# Mutating an antibody Fv against an EF-hand domain-containing protein

The target is an EF-hand domain-containing protein from Streptomycetaceae.

Target sequence, possibly a single domain: MTGEAERLLARVVQTCHGYPSQWDAWTVGGLYLFLHYRHGEGTVEHHPGPDIDTWTADSWNEGRSKLLARWDDGTSDGAISLSDFLGAAGLELAPGASIT

Starting Fv, with heavy (HC) and light (LC) chains each numbered sequentially: VH: EVQLVQSGAEVKKPGSSVKVSCKASGYTITEYIMHWVRQAPGQGLEWIGEILSGFDYKNYNQKFKDRATLTVDKSTSTAYMELSSLRSEDTAVYYCAREFQDEESGTGLDIWGQGTLVTVSS VL: DIQMTQSPSSVSASVGDRVTITCKASQGISNYLAWYQQKPGKSPKLLIYAASILASGVPSRFSDSGSGTDFTLTISSLQPEDFATYFCQQNYGTTSTFGGGTKVEIK

Structure prediction before any mutation:
């Protein structure tokens, strides 16, 4: 396995249960990730930490996030399972990861 | 112990390139953002850019984006900053620095390399 | 880019004095501010992050107050080892910027 240790999540917290699908996540190294899916588009962004302002509009808060991954699955879906999100983003849960 | 150890001082002619190395030990280099910062003699700190090699992510100060290249060799745990088309005003001490992240929202540059003096003179 | 304006550029003070250094951001940065100490010939050292949290091993005489755009580093009782240059840094935007620095000189 090449390089995938750096994409292991230790903790995932669902922060929006309906639409859009949204989670706070932290890698095993402590890096905070914002996971977001809307209108068939998924994104993984890094911020200095979870922030109530990271998702406040249809577009990202420009100038405050570092885009690490983005894809569009060609649907208009507003929700995605965590498992499907992680698979599309190239992320994996570490053994013993906390999911809430 | 966490350390960043940089390559030695360099003297360069205008128009040439320099590549500064920064070897990380005591942590996994792909898991943390590495910053590059320079300080001209008697001047303040100037941010060059950052790299998160675990996600193939790089970002540059607009001033440097056409001349600076950040890379990481994961197998040697070594970050590199290359600056091309050197000018006399590029004379500075160049630092690598690790960004740590506090779980709840805080970040800072907690580990710095010792600095690499690059002197550009004709 | 978010500009960081730091003042004063230098201050001369005696051991035991209270020293304040200000840093102003060109836009709101919430609490995403860090302070660094740099002694001559050395690399910067992290003092404070998140505009309030002391880095490991930093003495309690160092503190920060403020949020948004206006921040103040305070050294409550200046010690001989505090002779240094201090920099603020914003880490709110996708680019990072530093203040111009404040040199603290011991009389």
């Amino acid at each position: 396995m090449t390089g995938e240790a750096e994409r292991l999540l230790a903790r995932v917290v669902q922060t929006c249960h309906g639409y859009p699908s949204q989670w706070d996540a932290w890698t095993v190294g402590g890096l905070y990730l914002f996971l977001h899916y809307r209108h068939g588009e998924g994104t993984v962004e890094h911020h200095p930490g979870p922030d109530i302002d990271t998702w406040t509009a249809d577009s990202w808060n420009e100038g405050r996030s570092k885009l690490l991954a983005r894809w569009d699955d060609g649907t208009s879906d507003g929700a995605i399972s965590l498992s499907d999100f992680l698979g599309a983003a190239g992320l994996e849960l570490a053994p013993g990861a906390s999911i809430t | 112990e966490v350390q960043l150890v940089q390559s030695g001082a360099e003297v360069k002619k205008p128009g040439s390139s320099v590549k500064v190395s920064c070897k990380a030990s005591g942590y996994t280099i792909t898991e943390y953002i590495m910053h590059w910062v320079r300080q001209a003699p008697g001047q303040g700190l100037e941010w060059i850019g950052e790299i998160l090699s675990g996600f193939d992510y790089k970002n540059y100060n607009q001033k440097f984006k056409d001349r600076a290249t950040l890379t990481v060799d994961k197998s040697t745990s070594t970050a590199y900053m290359e600056l091309s088309s050197l000018r006399s005003e590029d004379t500075a001490v160049y630092y690598c620095a690790r960004e740590f992240q506090d779980e709840e929202s805080g970040t800072g540059l907690d580990i710095w390399g010792q600095g690499t003096l690059v002197t550009v003179s004709s | 880019d978010i500009q960081m304006t730091q003042s004063p550029s230098s201050v001369s003070a005696s051991v035991g004095d209270r020293v304040t250094i200000t840093c102003k951001a060109s836009q709101g940065i919430s609490n995403y501010l860090a302070w660094y100490q740099q002694k001559p010939g050395k690399s910067p050292k992290l003092l404070i992050y998140a505009a309030s949290i002391l880095a490991s091993g930093v003495p309690s005489r160092f503190s920060d107050s403020g949020s948004g755009t206006d921040f103040t580093l305070t050294i409550s009782s200046l010690q001989p080892e505090d002779f240094a240059t201090y920099f603020c840094q914003q880490n709110y935007g996708t680019t990072s910027t530093f203040g111009g620095g404040t040199k603290v000189e011991i009389k």

Every structure and binding effect described here is a computational prediction, not a measurement.

## HC Y to Q at position 57, E to Y at 103; LC N to L at 91, T to L at 94

Q: Does this variant gain or lose affinity compared with the starting design?

A: It loses a great deal of predicted affinity. Originally, HC Y57 lies against target K66 and L68, HC E103 forms a salt bridge with target R11, and LC T94 contacts target G63 to S65. The variant cannot be placed reliably, so which contacts fail is unknown.

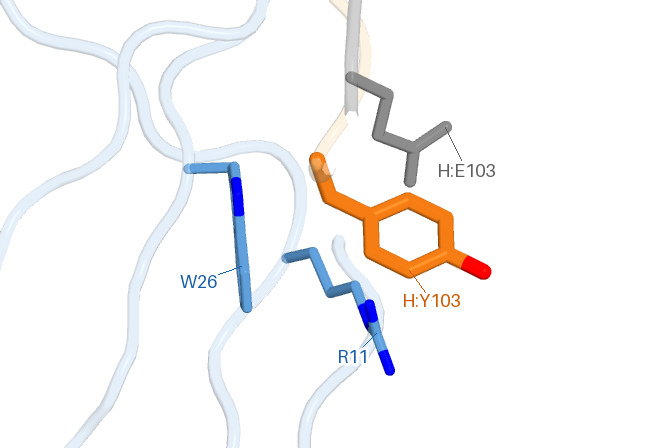
HC E to Y at position 103, with the old side chain gray, the new one orange, and target R11 and W26 blue. In every panel, a dashed line is a polar contact in that particular model; the text follows the consensus of the predictions, so the two can differ.

## HC F to T at position 55, S to Y at 105, G to Y at 106; LC Y to A at 92

Q: How do these mutations affect the thermodynamic favourability of binding?

A: Computed favourability falls sharply. HC F55 normally nestles among target R7, L33, L68 and L91, a largely hydrophobic patch that small, polar threonine probably fills poorly. With four mutations and no dependable structure, that explanation is tentative.

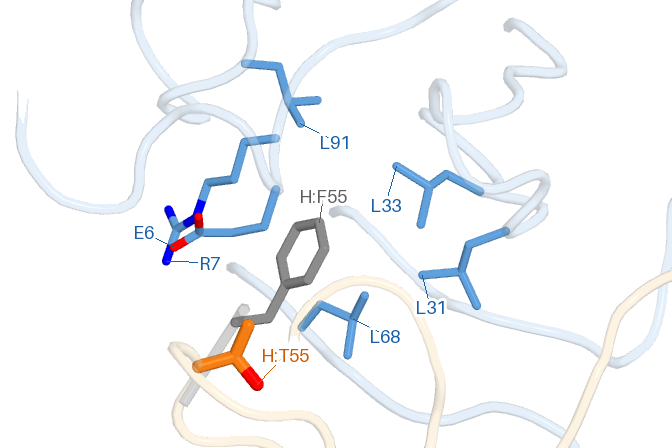
HC F to T at position 55, overlaid on the earlier pose, with target R7, L33, L68 and L91.

## HC T to R at position 30, G to R at 54

Q: Should this pair be avoided?

A: Yes, predicted binding drops steeply. Beforehand, HC T30 grazes target E6 and the HC G54 backbone hydrogen-bonds to target R7. No trustworthy pose emerges, but arginine at 54 may bring too much bulk beside R7.

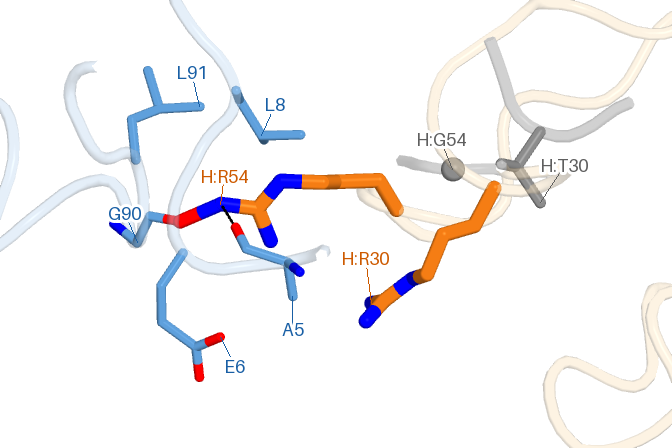
HC T to R at position 30 and G to R at 54, with target A5, E6 and L91.

## HC Y to F at position 57, K to I at 58, Q to Y at 101; LC G to S at 93

Q: Does this variant gain or lose affinity?

A: Neither; predicted affinity is roughly conserved, and the starting design stays. HC F57 still meets target K66 and L68, suggesting the hydroxyl is dispensable. HC 101 trades hydrogen bonds to the backbone of target Y32, H47 and P48 for packing against G30, L31 and H46, perhaps an even exchange.

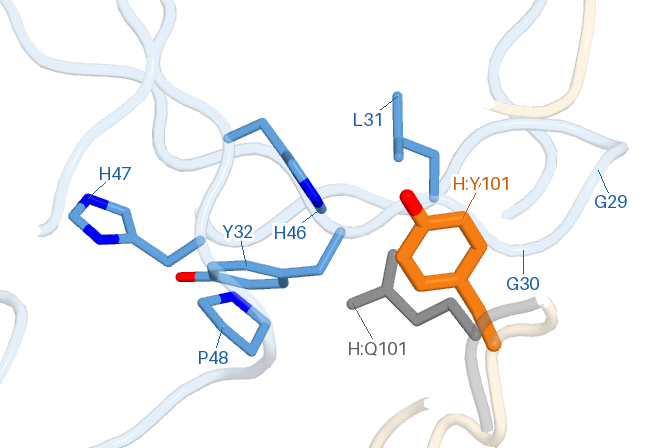
HC Q to Y at position 101, with target G30, L31, Y32 and H46 to P48.

## HC G to T at position 54; LC T to K at 94

Q: What happens to the favourability of binding with this pair?

A: It goes far down in the prediction, with no reliable bound structure. LC T94 had fitted against target G63, R64 and S65, where lysine might be repelled by R64. Alternatively, threonine may crowd the site where HC G54 bonds to target R7.

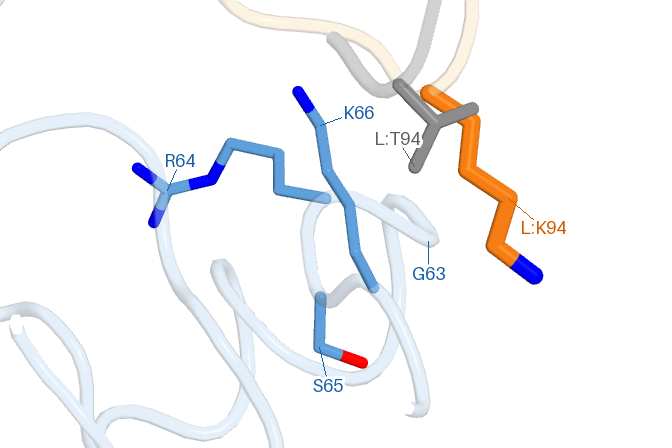
LC T to K at position 94, with target G63 to K66.

## HC E to L at position 31; LC I to T at 53

Q: Should these mutations be avoided?

A: No, they greatly boost predicted binding, and both enter the best design so far. HC E31 rested against target G29, whereas leucine also reaches A5 and E6. Removing a negative charge near E6 while adding nonpolar surface plausibly helps. HC T30 also gains a hydrogen bond to target E6, and LC Y32 gains contact with target I52. LC 53 makes no lasting contact either way, though its contribution is not isolated.

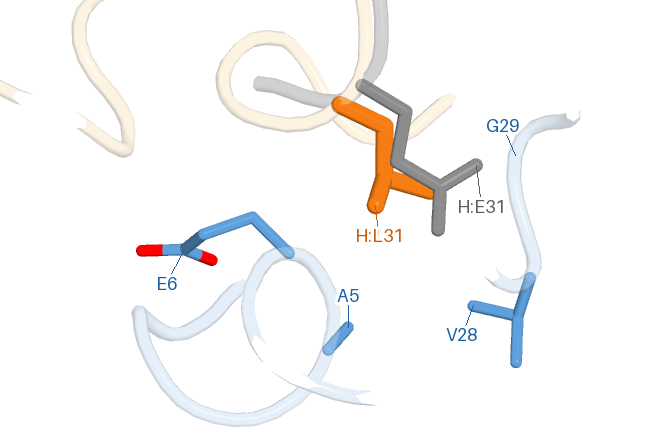
HC E to L at position 31, with target A5, E6, V28 and G29.

## HC T to L at position 28, F to Y at 55

Q: Does this variant gain or lose affinity against the best design so far?

A: Neither; modelled affinity is about the same, and the mutations are not kept. HC Y55 preserves the ring's contacts with target R7, L68 and L91, adding a hydrogen bond to the E6 backbone without evident net benefit. HC L28 only brushes target A5.

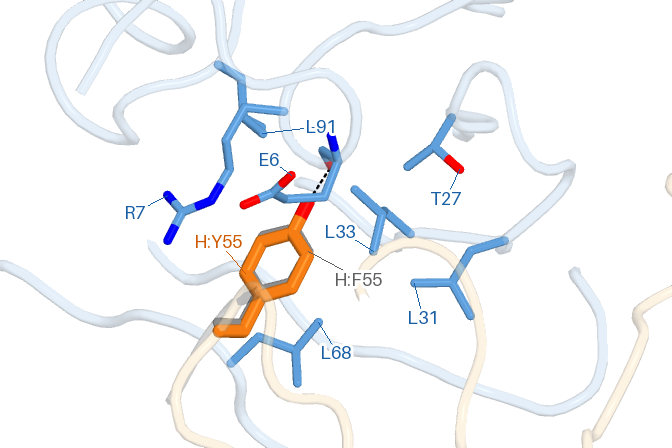
HC F to Y at position 55, with target E6, R7, L68 and L91.

## HC L to M at position 31, E to Y at 99, E to M at 103; LC Y to N at 32

Q: How does the favourability of binding respond to these mutations?

A: It is predicted to go down. HC M103 cannot keep the salt bridge to target R11, and LC N32 gives up target D51 and I52, bonding instead to the P48 backbone. These losses may outweigh the new contacts of HC Y99 with target L31 and H46, and of HC M31 with target L8 and V28.

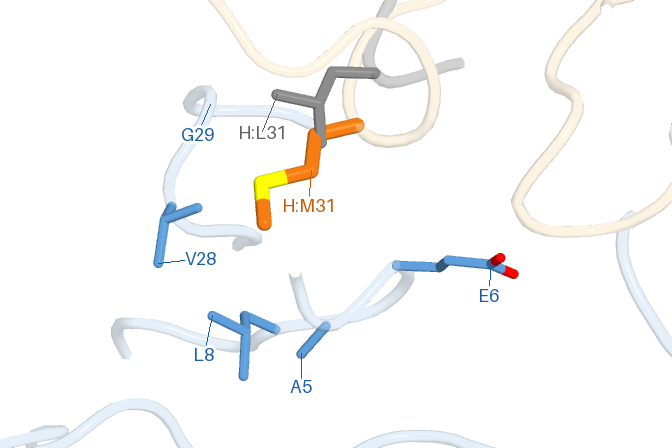
HC L to M at position 31, with target E6, L8, V28 and G29.

## HC T to N at position 28, K to I at 58, Q to H at 101; LC N to A at 91

Q: Is this combination one to avoid?

A: No, predicted binding improves, and all four mutations join the best design so far. HC 101 exchanges hydrogen bonds to the backbone of target Y32 and P48 for packing against L31 and H46, which may suit a compact, polar ring. HC L31 shifts from target A5 to V28. The other mutated residues make little or no contact, but histidine cannot be credited alone.

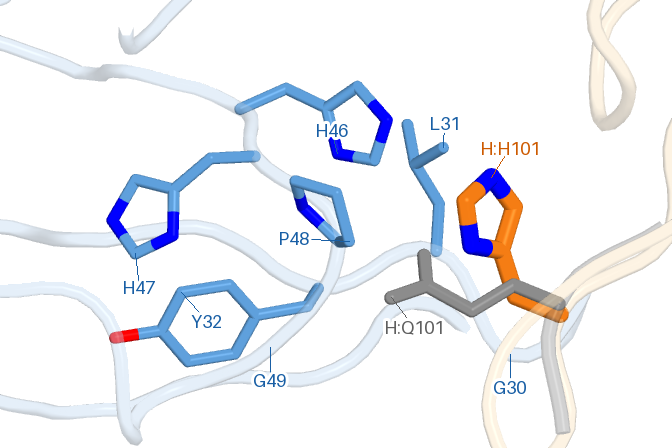
HC Q to H at position 101, with target L31, Y32, H46 and P48.

## HC G to V at position 54; LC G to D at 93

Q: Is affinity gained or lost with this pair?

A: Much predicted affinity is lost. HC V54 keeps the backbone bond to target R7 and adds packing against E6 and R7, yet HC L31 loses target V28 and G29. A side chain at 54 may displace the neighbouring loop, although LC D93, which skims target R64, could contribute.

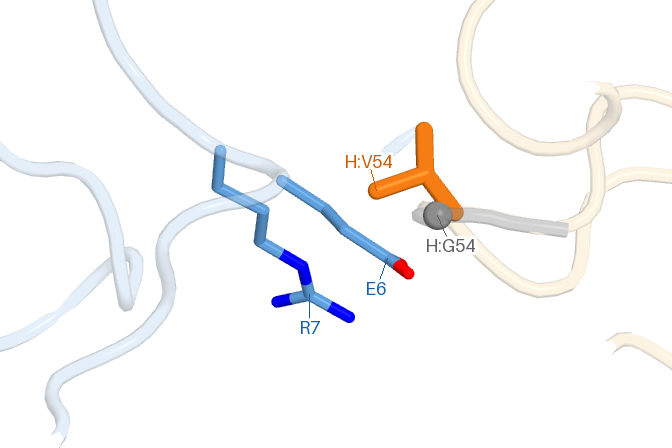
HC G to V at position 54, with target E6 and R7.

## HC G to R at position 54, F to I at 55

Q: How is thermodynamic favourability affected by these adjacent mutations?

A: Computed favourability plunges, and no credible pose is found. The pair adds bulk and positive charge near target R7 while removing the ring that lay against R7, L68 and L91. Either change could be responsible.

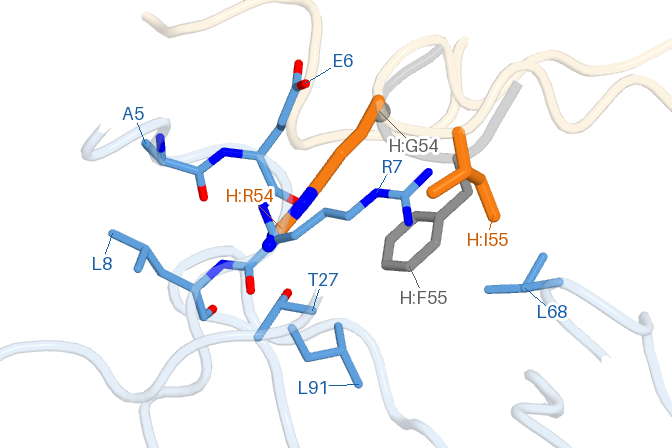
HC G to R at position 54 and F to I at 55, overlaid on the earlier pose, with target R7, L68 and L91.

## HC L to A at position 31, H to Y at 101; LC S to G at 30, A to Q at 55

Q: Should this set be avoided?

A: Yes, predicted binding drops. HC L31 covered target E6, V28 and G29, while alanine scarcely reaches E6, a likely cost. HC Y101 retains target L31 and H46 and adds G30, but HC L52 loses target L31. Neither new LC residue makes steady contact.

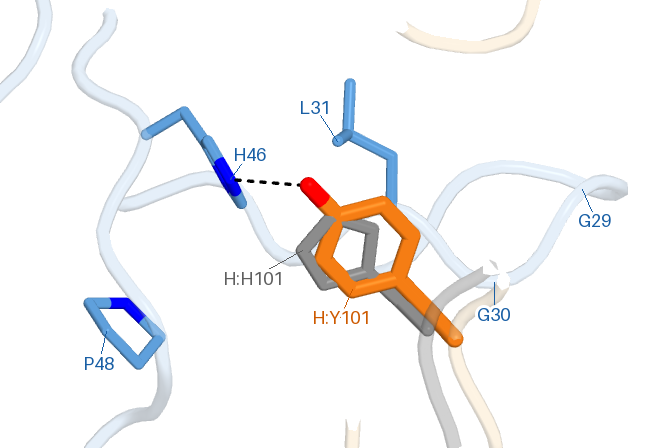
HC H to Y at position 101, with target G30, L31 and H46.

## HC L to N at position 31, Y to F at 32, H to F at 101; LC S to R at 30

Q: Does this variant gain or lose affinity?

A: It suffers a large predicted loss. HC N31 keeps only target G29, and HC F101 leaves target L31 for Y32, P48 and G49 while retaining H46. LC R30 forms salt bridges with target D51 and D53 but sits near positively charged R64. LC Y32 and Y92 both lose target I52, so the new bridges apparently cannot offset the disruption.

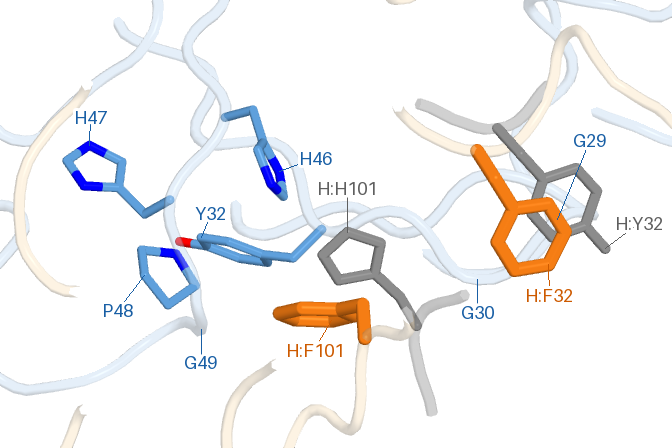
HC H to F at position 101 and Y to F at 32, with target G29, Y32, H46 and P48.

## HC Y to W at position 32, D to E at 56

Q: What does this pair do to the favourability of binding?

A: Modelled favourability goes down greatly. HC W32 presses against target G29, which tyrosine only grazed, but HC L31 loses G29 and HC L52 loses target L31. The larger ring may crowd out its neighbours. HC 56 also loses a faint contact with target R7.

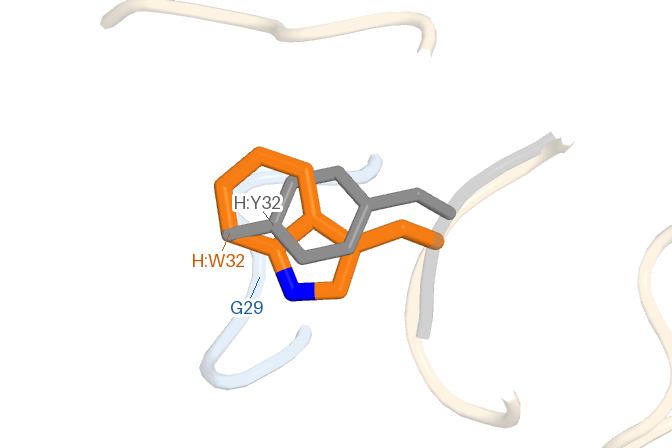
HC Y to W at position 32, with target G29.

## HC N to Y at position 28, Y to L at 32, H to S at 101; LC A to W at 91

Q: Are these mutations best avoided?

A: Yes, binding is expected to weaken. HC S101 seems too small to replace histidine against target L31 and H46, and HC K74 loses its salt bridge with target E6. The bulky HC Y28 and LC W91 add no substantial contact.

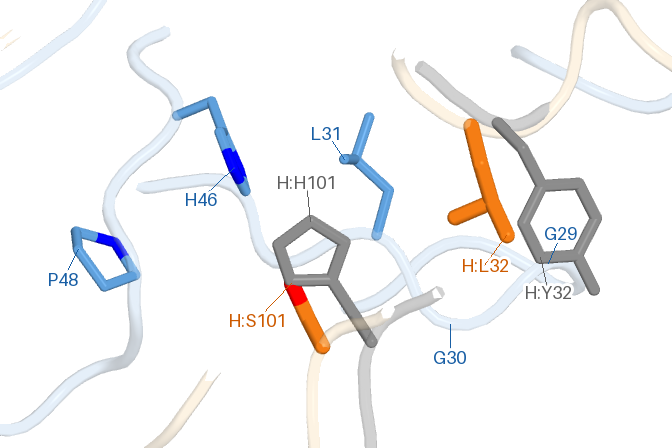
HC H to S at position 101 and Y to L at 32, with target G29, L31 and H46.

## HC F to V at position 55, Y to F at 57

Q: Does this pair raise or lower affinity?

A: It lowers predicted affinity severely, leaving the pose uncertain. HC F57 kept its contacts with target K66 and L68 in an earlier, neutral variant. Suspicion therefore falls on HC V55, probably too short to span target R7, L68 and L91.

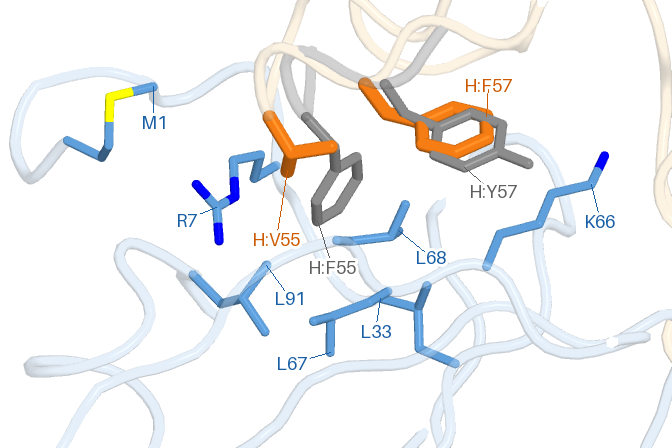
HC F to V at position 55 and Y to F at 57, with target R7, K66, L68 and L91.

## HC L to V at position 31, F to E at 100, H to Y at 101; LC T to I at 95

Q: How do these mutations affect the favourability of binding?

A: Predicted favourability declines. HC V31 only skims target E6, V28 and G29, suggesting that leucine's reach matters. HC Y101 lies against target G30 and L31 but loses H46, and HC L52 loses target L31. HC 100 and LC 95 make no steady contacts that would explain an effect.

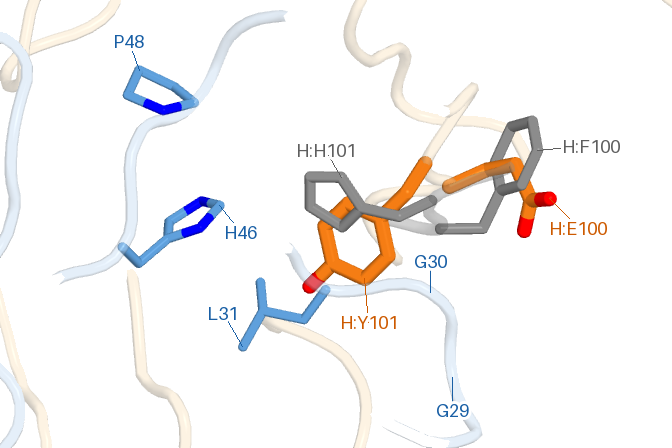
HC H to Y at position 101 and F to E at 100, with target G30, L31 and H46.

## The final design

The best design overall is predicted to bind far better than the start, with moderate confidence in its interface. It carries HC T to N at position 28, E to L at 31, K to I at 58 and Q to H at 101, plus LC I to T at 53 and N to A at 91.

Final sequence: VH: EVQLVQSGAEVKKPGSSVKVSCKASGYNITLYIMHWVRQAPGQGLEWIGEILSGFDYINYNQKFKDRATLTVDKSTSTAYMELSSLRSEDTAVYYCAREFHDEESGTGLDIWGQGTLVTVSS VL: DIQMTQSPSSVSASVGDRVTITCKASQGISNYLAWYQQKPGKSPKLLIYAASTLASGVPSRFSDSGSGTDFTLTISSLQPEDFATYFCQQAYGTTSTFGGGTKVEIK

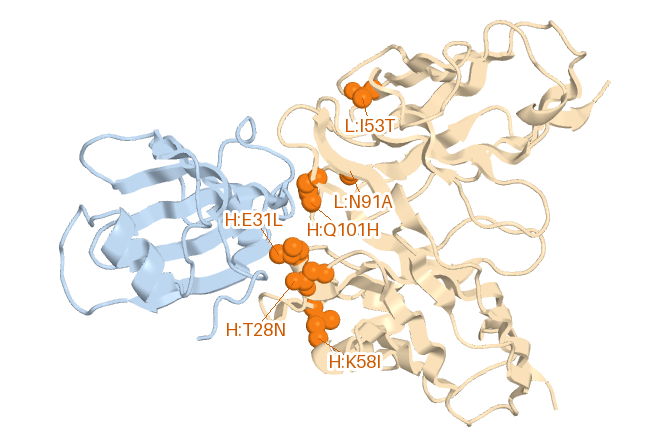
The final complex, with the target pale blue, the binder pale orange and the mutated side chains as orange spheres.

## What this target wants from a binder

The predictions favour closely fitted packing supported by a few polar contacts, though the mutations come in groups and each preference is an inference. They favour leucine at HC 31 against target E6, V28 and G29, glycine at HC 54 beside target R7, and phenylalanine or tyrosine at HC 55 and 57 around target L68. Histidine at HC 101 appears to suit target L31 and H46.

They also favour keeping the salt bridges from HC E50, K74 and E103 to target K66, E6 and R11, respectively. LC Y32 supplies a hydrogen-bonding ring at target P48, D51 and I52, while the small LC T94 fits along target G63 to K66.

The changes to avoid are larger residues at HC 54, loss of the ring at HC 55, and short or acidic side chains at HC 31. New contacts do not guarantee a gain: every variant seen to lose the packing of HC L52 against target L31 is predicted to bind worse, whatever it adds elsewhere.